Q: What surface does this nanobody cover on its target, DNA-directed RNA polymerase subunit G from a Candidatus Helarchaeota archaeon?

The target sequence is: MLELTGTIDKIEKSNISNVDLISMTTKDNQSKLTLELVKDINPFKEAAPIKIIFDTNPAKGDTQKLILNGYIYSIDKSDDLNKILISIGGLQLKIETPNEYDDFKTKKDLNIQFF

The starting nanobody is: QVQLQESGGGLVQAGGSLRLSCAASGNTFNIGITGWYRQAPGKERELVASIFSDGSTRYADSVKGRFTISRDNAKNTVYLQMNSLKPEDTAVYYCAALVYDRSDDNPNVPVLQLYWGQGTQVTVSS

Predicted complex (target, then binder):
Amino acid sequence: MLELTGTIDKIEKSNISNVDLISMTTKDNQSKLTLELVKDINPFKEAAPIKIIFDTNPAKGDTQKLILNGYIYSIDKSDDLNKILISIGGLQLKIETPNEYDDFKTKKDLNIQFF
Amino acid sequence: QVQLQESGGGLVQAGGSLRLSCAASGNTFNIGITGWYRQAPGKERELVASIFSDGSTRYADSVKGRFTISRDNAKNTVYLQMNSLKPEDTAVYYCAALVYDRSDDNPNVPVLQLYWGQGTQVTVSS
């Protein structure tokens, strides 16, 4: 189970008219996440805190803001930074992090919960 | 539930054309995005093209100008027209649909659920 906490930095338009880009930075300032999300279901606000839980069954309750099911199709390891690309049906979640996550492998389906 | 069935793959000479079809059945009215992905041997699966519910399209740089995604809503079918095929286009092509749903346990929470087809082989000979 992986948990990340951070802040919504920016919500901006993408080159697809009904899709926003949501930029997030983890609390330790080491990792950045960029999520493409359909505007009509976007629950996030700029400057709001976020918690993201990967690969854990949703618990009963009403605290989640969004649940995604995605597919890890690329993990690119460079000098100081790992780039993890997750497809959510043509939308992308990109994670740029110095960390390695043992449970993340290409061809993996995963559940992603946003608090 | 959504089921996806790909068809139209096969063997084709370089420079040739193929049209792939992805027929959707089941609870299809909540499909927000349908896309084509491909996976060549030893490579990661990559997005090739997608079509959004508003008709907007997206293409990978490697296929722009050669591939066209389109949709026939009456048939619940999405097509990938592939022209000017190259050997590097050889791959299994998968259809995927992103469905906008709600959590059974938490109905006020949107859930984006991804459904995959079984894949169809495209082989481009030189």

A: It covers several strands and their adjoining loops. The binder's CDR1 and CDR2 sit around target Ile16, Val19, Glu36, Gly90 and Leu91, while CDR3 pairs backbone to backbone with the target strand carrying Ile67. Numbering is sequential along each chain, with no antibody scheme. All structures and binding effects here are predicted, not measured.

Q: With the starting design as the parent, what does F52S do?

A: Binder Phe52, in CDR2, rests against target Ile16, Val19 and Leu91. Serine is predicted to impair binding severely. No reliable pose emerges, but a small polar side chain probably leaves that hydrophobic patch uncovered.

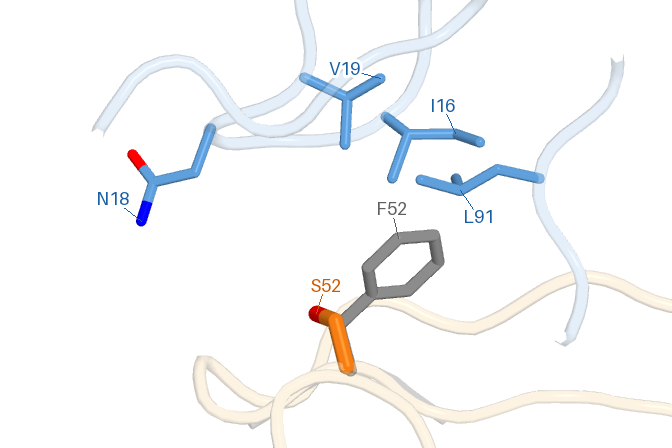
F52S is shown with target Ile16, Val19 and Leu91, with the old side chain gray, the new one orange and target residues blue. The close-ups each come from a single predicted structure, whose polar contacts are dashed; the text goes by what most predictions agree on, which may be fewer bonds.

Q: What about P110T, in CDR3?

A: Binder Pro110 touches target Leu66 and shares a backbone hydrogen bond with target Ile67. The substitution is predicted to impair binding. The candidate's placement is uncertain, though a hydroxyl may be poorly suited to these nonpolar surroundings.

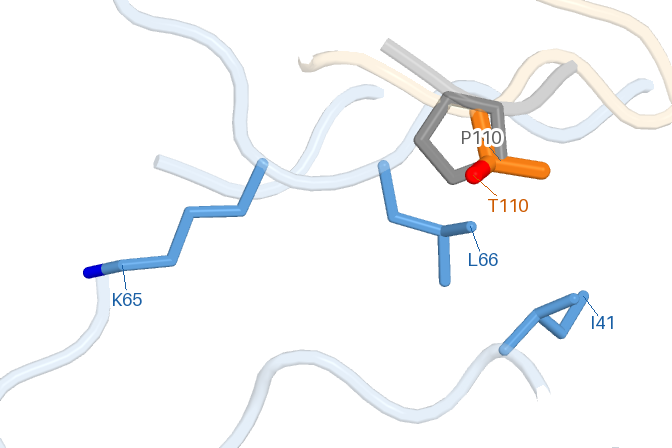
P110T is shown beside target Ile41, Lys65 and Leu66.

Q: How does R58G fare?

A: Binder Arg58, in CDR2, forms a salt bridge with target Glu36 and a hydrogen bond to the backbone of target Gly90. Glycine here is predicted to impair binding greatly. There is no dependable pose to inspect, but glycine can supply neither side-chain interaction and may also loosen the binder's backbone.

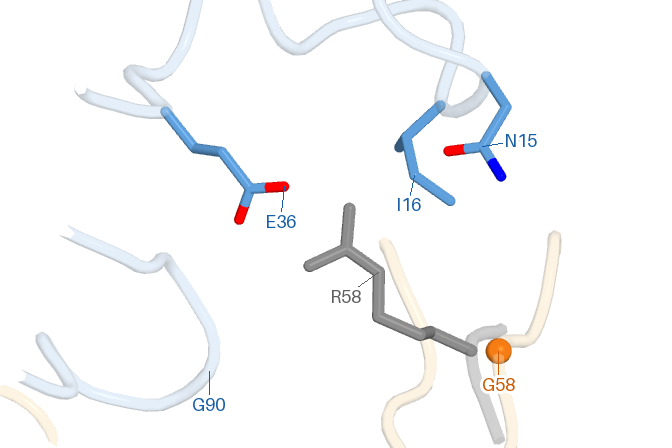
R58G is laid onto the parent's pose, near target Ile16, Glu36 and Gly90.

Q: And I33V, in CDR1?

A: Binder Ile33 leans on target Leu91. Shortening it is predicted to impair binding. Valine only grazes target Gly89, so it probably lacks the reach this position needs.

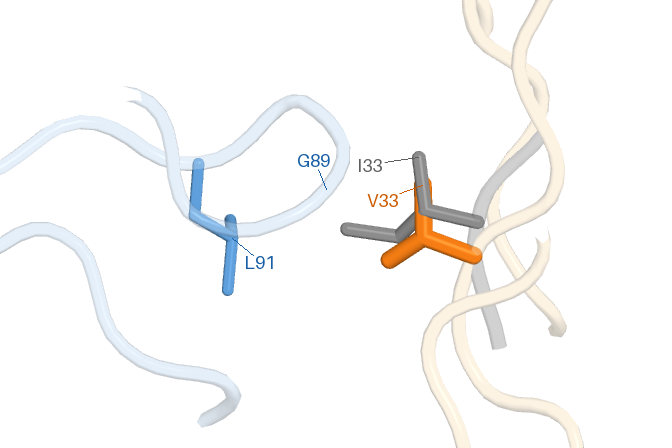
I33V appears with target Gly89 and Leu91.

Q: What happens with F52W and D54Q together?

A: Binder Phe52 covers target Ile16, Val19 and Leu91, and its CDR2 neighbor Asp54 hydrogen-bonds to target Ser17. The pair is predicted to impair binding, and no trustworthy pose results. Tryptophan may be too bulky, or glutamine may disturb the hydrogen bond, but the two effects cannot be separated.

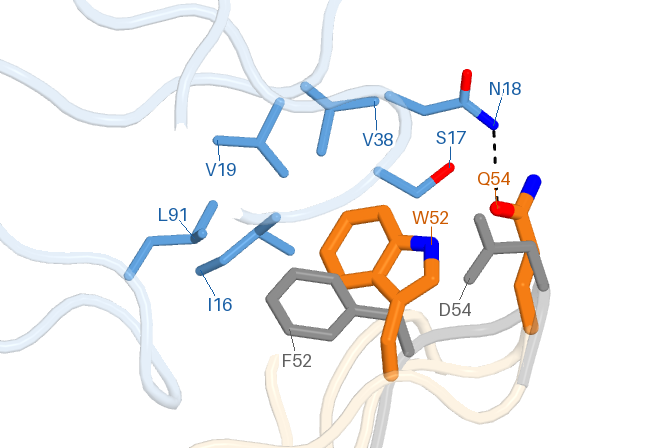
F52W and D54Q are shown with target Ile16, Ser17, Asn18, Val19 and Leu91.

Q: What about G32Y with P110I?

A: Binder Gly32, in CDR1, has no consistent target contact, while Pro110 lies along target Leu66 and Ile67. Together these substitutions are predicted to improve binding greatly, and this candidate becomes the parent.

Tyr32 reaches target Val38 and Ile41. Ile110 keeps proline's contacts, including the backbone bond, and adds target Ile41. Binder Tyr100 also meets that isoleucine, and binder Ser103 gains a hydrogen bond to the backbone of target Gly61, although some framework contacts disappear. Fuller burial of target Ile41 is a plausible reason, but neither substitution can take the credit alone.

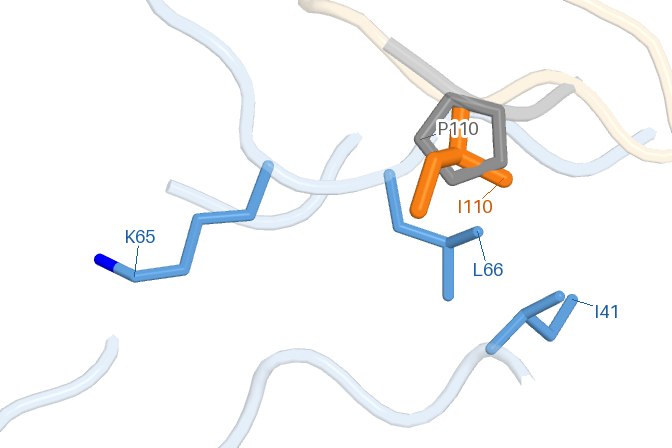
P110I is shown beside target Ile41, Lys65 and Leu66.

Q: How do Y32V and I33F do on this parent?

A: Binder Tyr32 touches target Val38 and Ile41, and binder Ile33 touches target Gly90 and Leu91. The combination is predicted to impair binding. Val32 retains only target Val38, while Phe33 lies over target Gly89 and Gly90. A rigid ring may fit poorly so near the target backbone, though either substitution could be responsible.

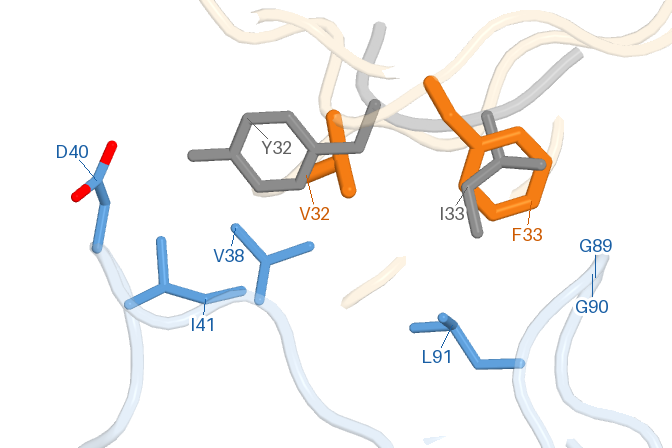
Y32V and I33F appear with target Val38, Ile41, Gly89, Gly90 and Leu91.

Q: What does V109N do?

A: Binder Val109, in CDR3, nestles among target Gly61, Gln64 and Ile67. Asparagine is predicted to impair binding. It merely brushes the target from Asp62 to Lys65, and binder Ser103 and Asp105 lose their hold around target Lys60 and Gly61. The nonpolar valine probably helps seat this part of CDR3.

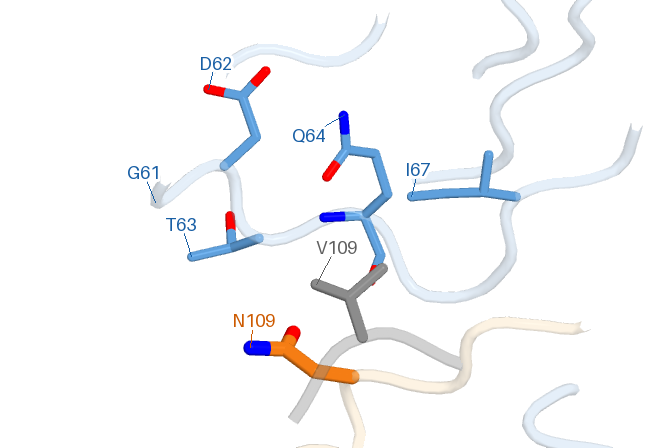
V109N is shown with target Gly61, Asp62, Thr63, Gln64 and Ile67.

Q: And I33E?

A: Binder Ile33 sits against target Gly90 and Leu91. Glutamate is predicted to improve binding, and it is carried forward into the new parent. It lies against target Gly90 and hydrogen-bonds to its backbone. Binder Tyr37 gains a bond to the backbone of target Gly89, and binder Phe52 picks up target Gly90 and Leu91. Glycine leaves its backbone accessible, so a flexible hydrogen-bond acceptor probably offers something that isoleucine, valine and phenylalanine cannot.

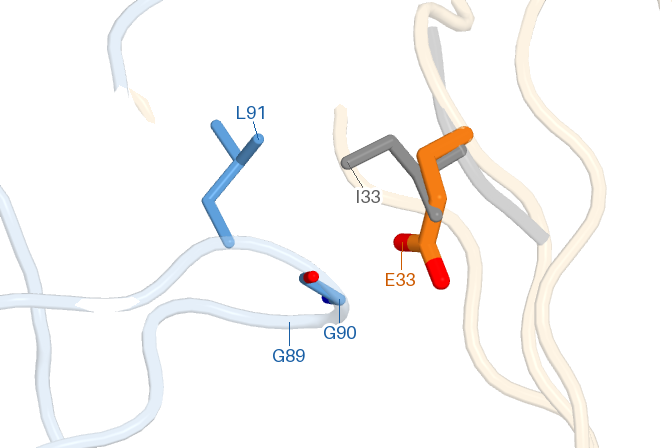
I33E is shown beside target Gly89, Gly90 and Leu91.

Q: What comes of S50T with V111A?

A: Binder Ser50, in CDR2, only skims target Gly90, and Val111, in CDR3, has similarly faint contact with target Ile67. This pair is predicted to impair binding sharply. Both new residues remain marginal contacts, which does little to explain so large an effect. Elsewhere, binder Arg45 loses target Tyr71 and binder Leu98 loses target Ile88, so one or both substitutions may shift how the nanobody sits.

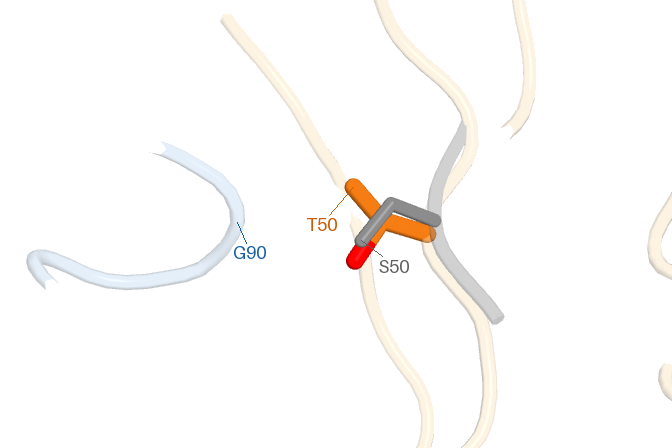
S50T appears next to target Gly90.

Q: How about D105V and N106L, both in CDR3?

A: Binder Asp105 rests on target Lys60 and Gly61, and binder Asn106 hydrogen-bonds to the backbone of target Asp62. Making both hydrophobic is predicted to impair binding. Each new residue contacts just target Lys60, while binder Ser103 and Val109 lose target Gly61. This target loop seems to prefer polar partners, though the cost cannot be assigned to one substitution.

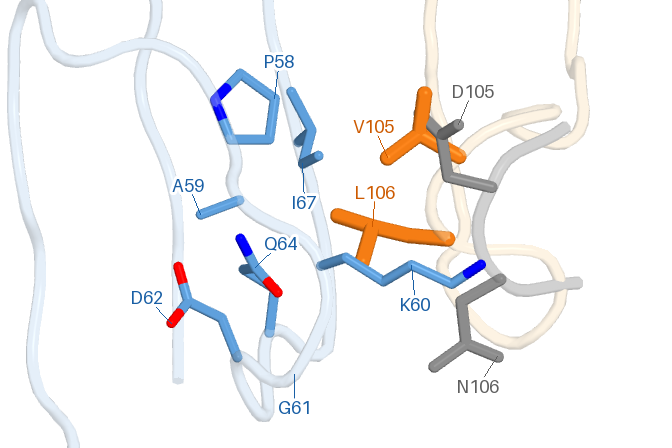
D105V and N106L are shown with target Lys60, Gly61, Asp62 and Gln64.

Q: What does V109N do now that the parent carries Glu33?

A: Binder Val109 still sits among target Gly61, Gln64 and Ile67. Here the substitution is predicted to impair binding severely. Asn109 touches target Gln64 and hydrogen-bonds to it, but binder Ser103 and Asp105 again let go of the target loop. The new bond apparently cannot repay the lost packing and the disturbance nearby.

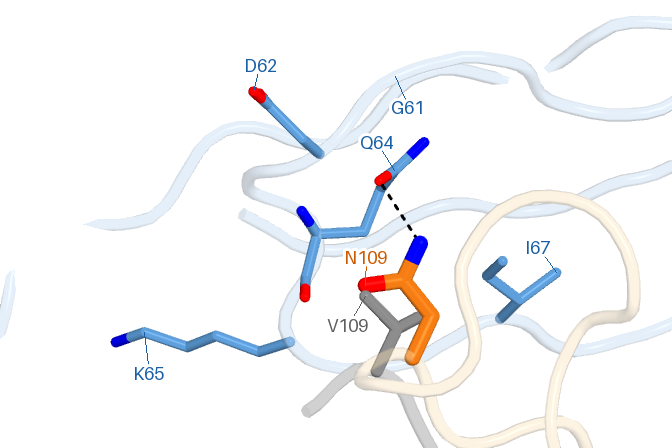
V109N appears with target Gly61, Asp62, Gln64, Lys65 and Ile67.

Q: And S103D?

A: Binder Ser103, in CDR3, hydrogen-bonds to the backbone of target Gly61. Aspartate is predicted to impair binding. It hardly reaches target Lys60 despite their opposite charges, and binder Asp105 and Val109 lose contacts with the same loop. Aspartate is larger than serine and cannot donate a hydrogen bond from its side chain, either of which may unsettle the fit.

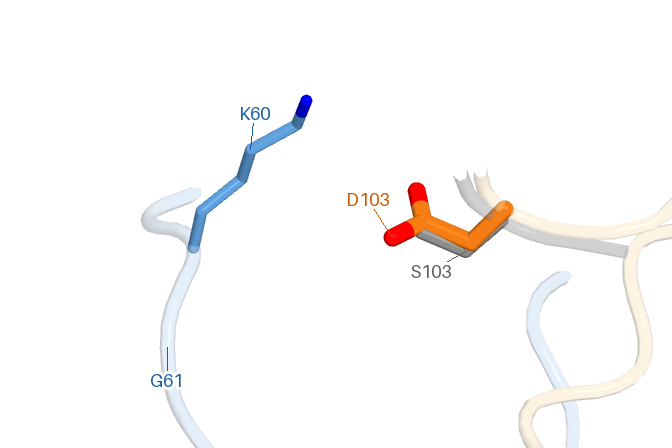
S103D is shown beside target Lys60 and Gly61.

Q: What is the effect of D105E?

A: Binder Asp105 lies against target Lys60 and Gly61. Glutamate is predicted to leave binding essentially unchanged, so the parent keeps aspartate. Glu105 still touches the lysine and hydrogen-bonds to the glycine's backbone, suggesting room for either acidic side chain.

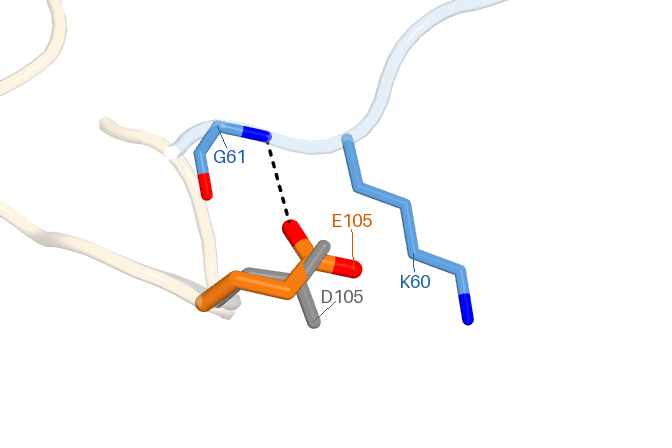
D105E is shown with target Lys60 and Gly61.

Q: How does Y32V fare by itself?

A: Binder Tyr32 covers target Val38 and Ile41. Valine is predicted to improve binding, making this candidate the parent. Val32 keeps only target Val38, while binder Leu112 gains target Leu66 and binder Asp105 loses target Gly61. These contacts do not clearly explain the gain, though a compact side chain may let CDR3 settle. The result points toward Phe33 as the problem in the earlier pair, with the caveat that the parent now has Glu33.

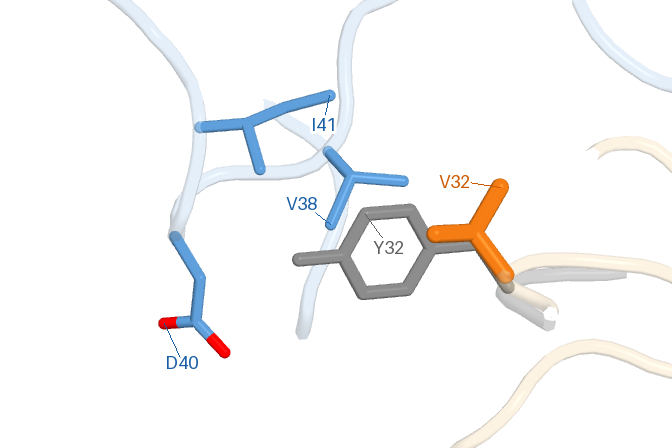
Y32V appears with target Val38, Asp40 and Ile41.

Q: What about V109I?

A: Binder Val109 now contacts target Gly61, Asp62, Gln64 and Ile67. Binding is predicted to stay about level, and valine is retained. Isoleucine meets the same residues, and binder Asp105 regains target Gly61 with a hydrogen bond to its backbone, to no evident benefit. Either branched nonpolar side chain seems to serve.

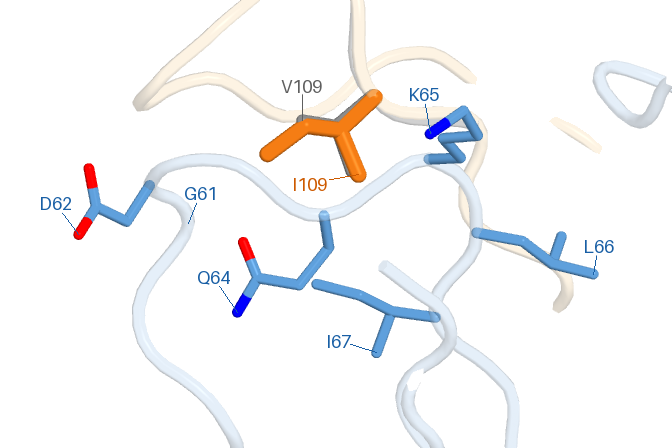
V109I is shown with target Gly61, Asp62, Gln64 and Ile67.

Q: Which design comes out best overall?

A: The one carrying G32V, I33E and P110I. Together they are predicted to improve binding greatly over the start, and the interface is modelled with confidence.

Its sequence is: QVQLQESGGGLVQAGGSLRLSCAASGNTFNIVETGWYRQAPGKERELVASIFSDGSTRYADSVKGRFTISRDNAKNTVYLQMNSLKPEDTAVYYCAALVYDRSDDNPNVIVLQLYWGQGTQVTVSS

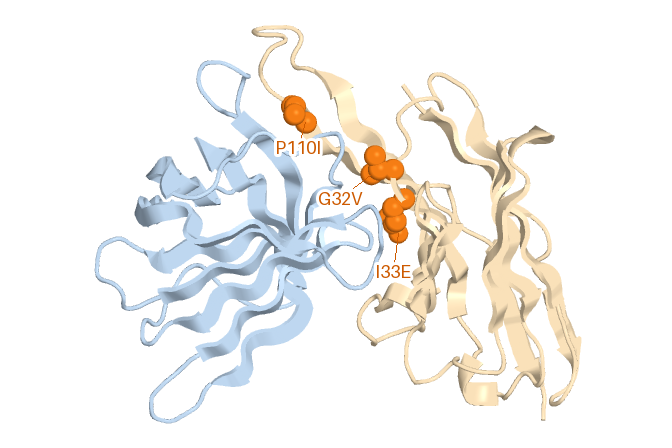
The whole final complex shows the target in pale blue and the binder in pale orange, with side chains that differ from the start as orange spheres.

Q: What does this target want from a binder?

A: In CDR2, the predictions favor phenylalanine at 52 over target Ile16, Val19 and Leu91, and arginine at 58 facing target Glu36. In CDR1, they favor a compact valine at 32 against target Val38 and glutamate at 33 bonding to the backbone of target Gly90.

In CDR3, they favor backbone pairing with the strand around target Ile67, supported by nonpolar side chains: valine or isoleucine at 109 and, in the best design, Ile110 and Leu112 over target Ile41 and Leu66. Facing the target loop from Lys60 to Asp62, they favor polar residues, with serine at 103, either acid at 105 and asparagine at 106.

They argue against stripping the side chains at binder positions 52 and 58, and against valine at 33, aspartate at 103, asparagine at 109 or threonine at 110. The pairs F52W with D54Q, Y32V with I33F, D105V with N106L, and S50T with V111A are also disfavored, and the last warns that residues with little target contact are not necessarily free to change.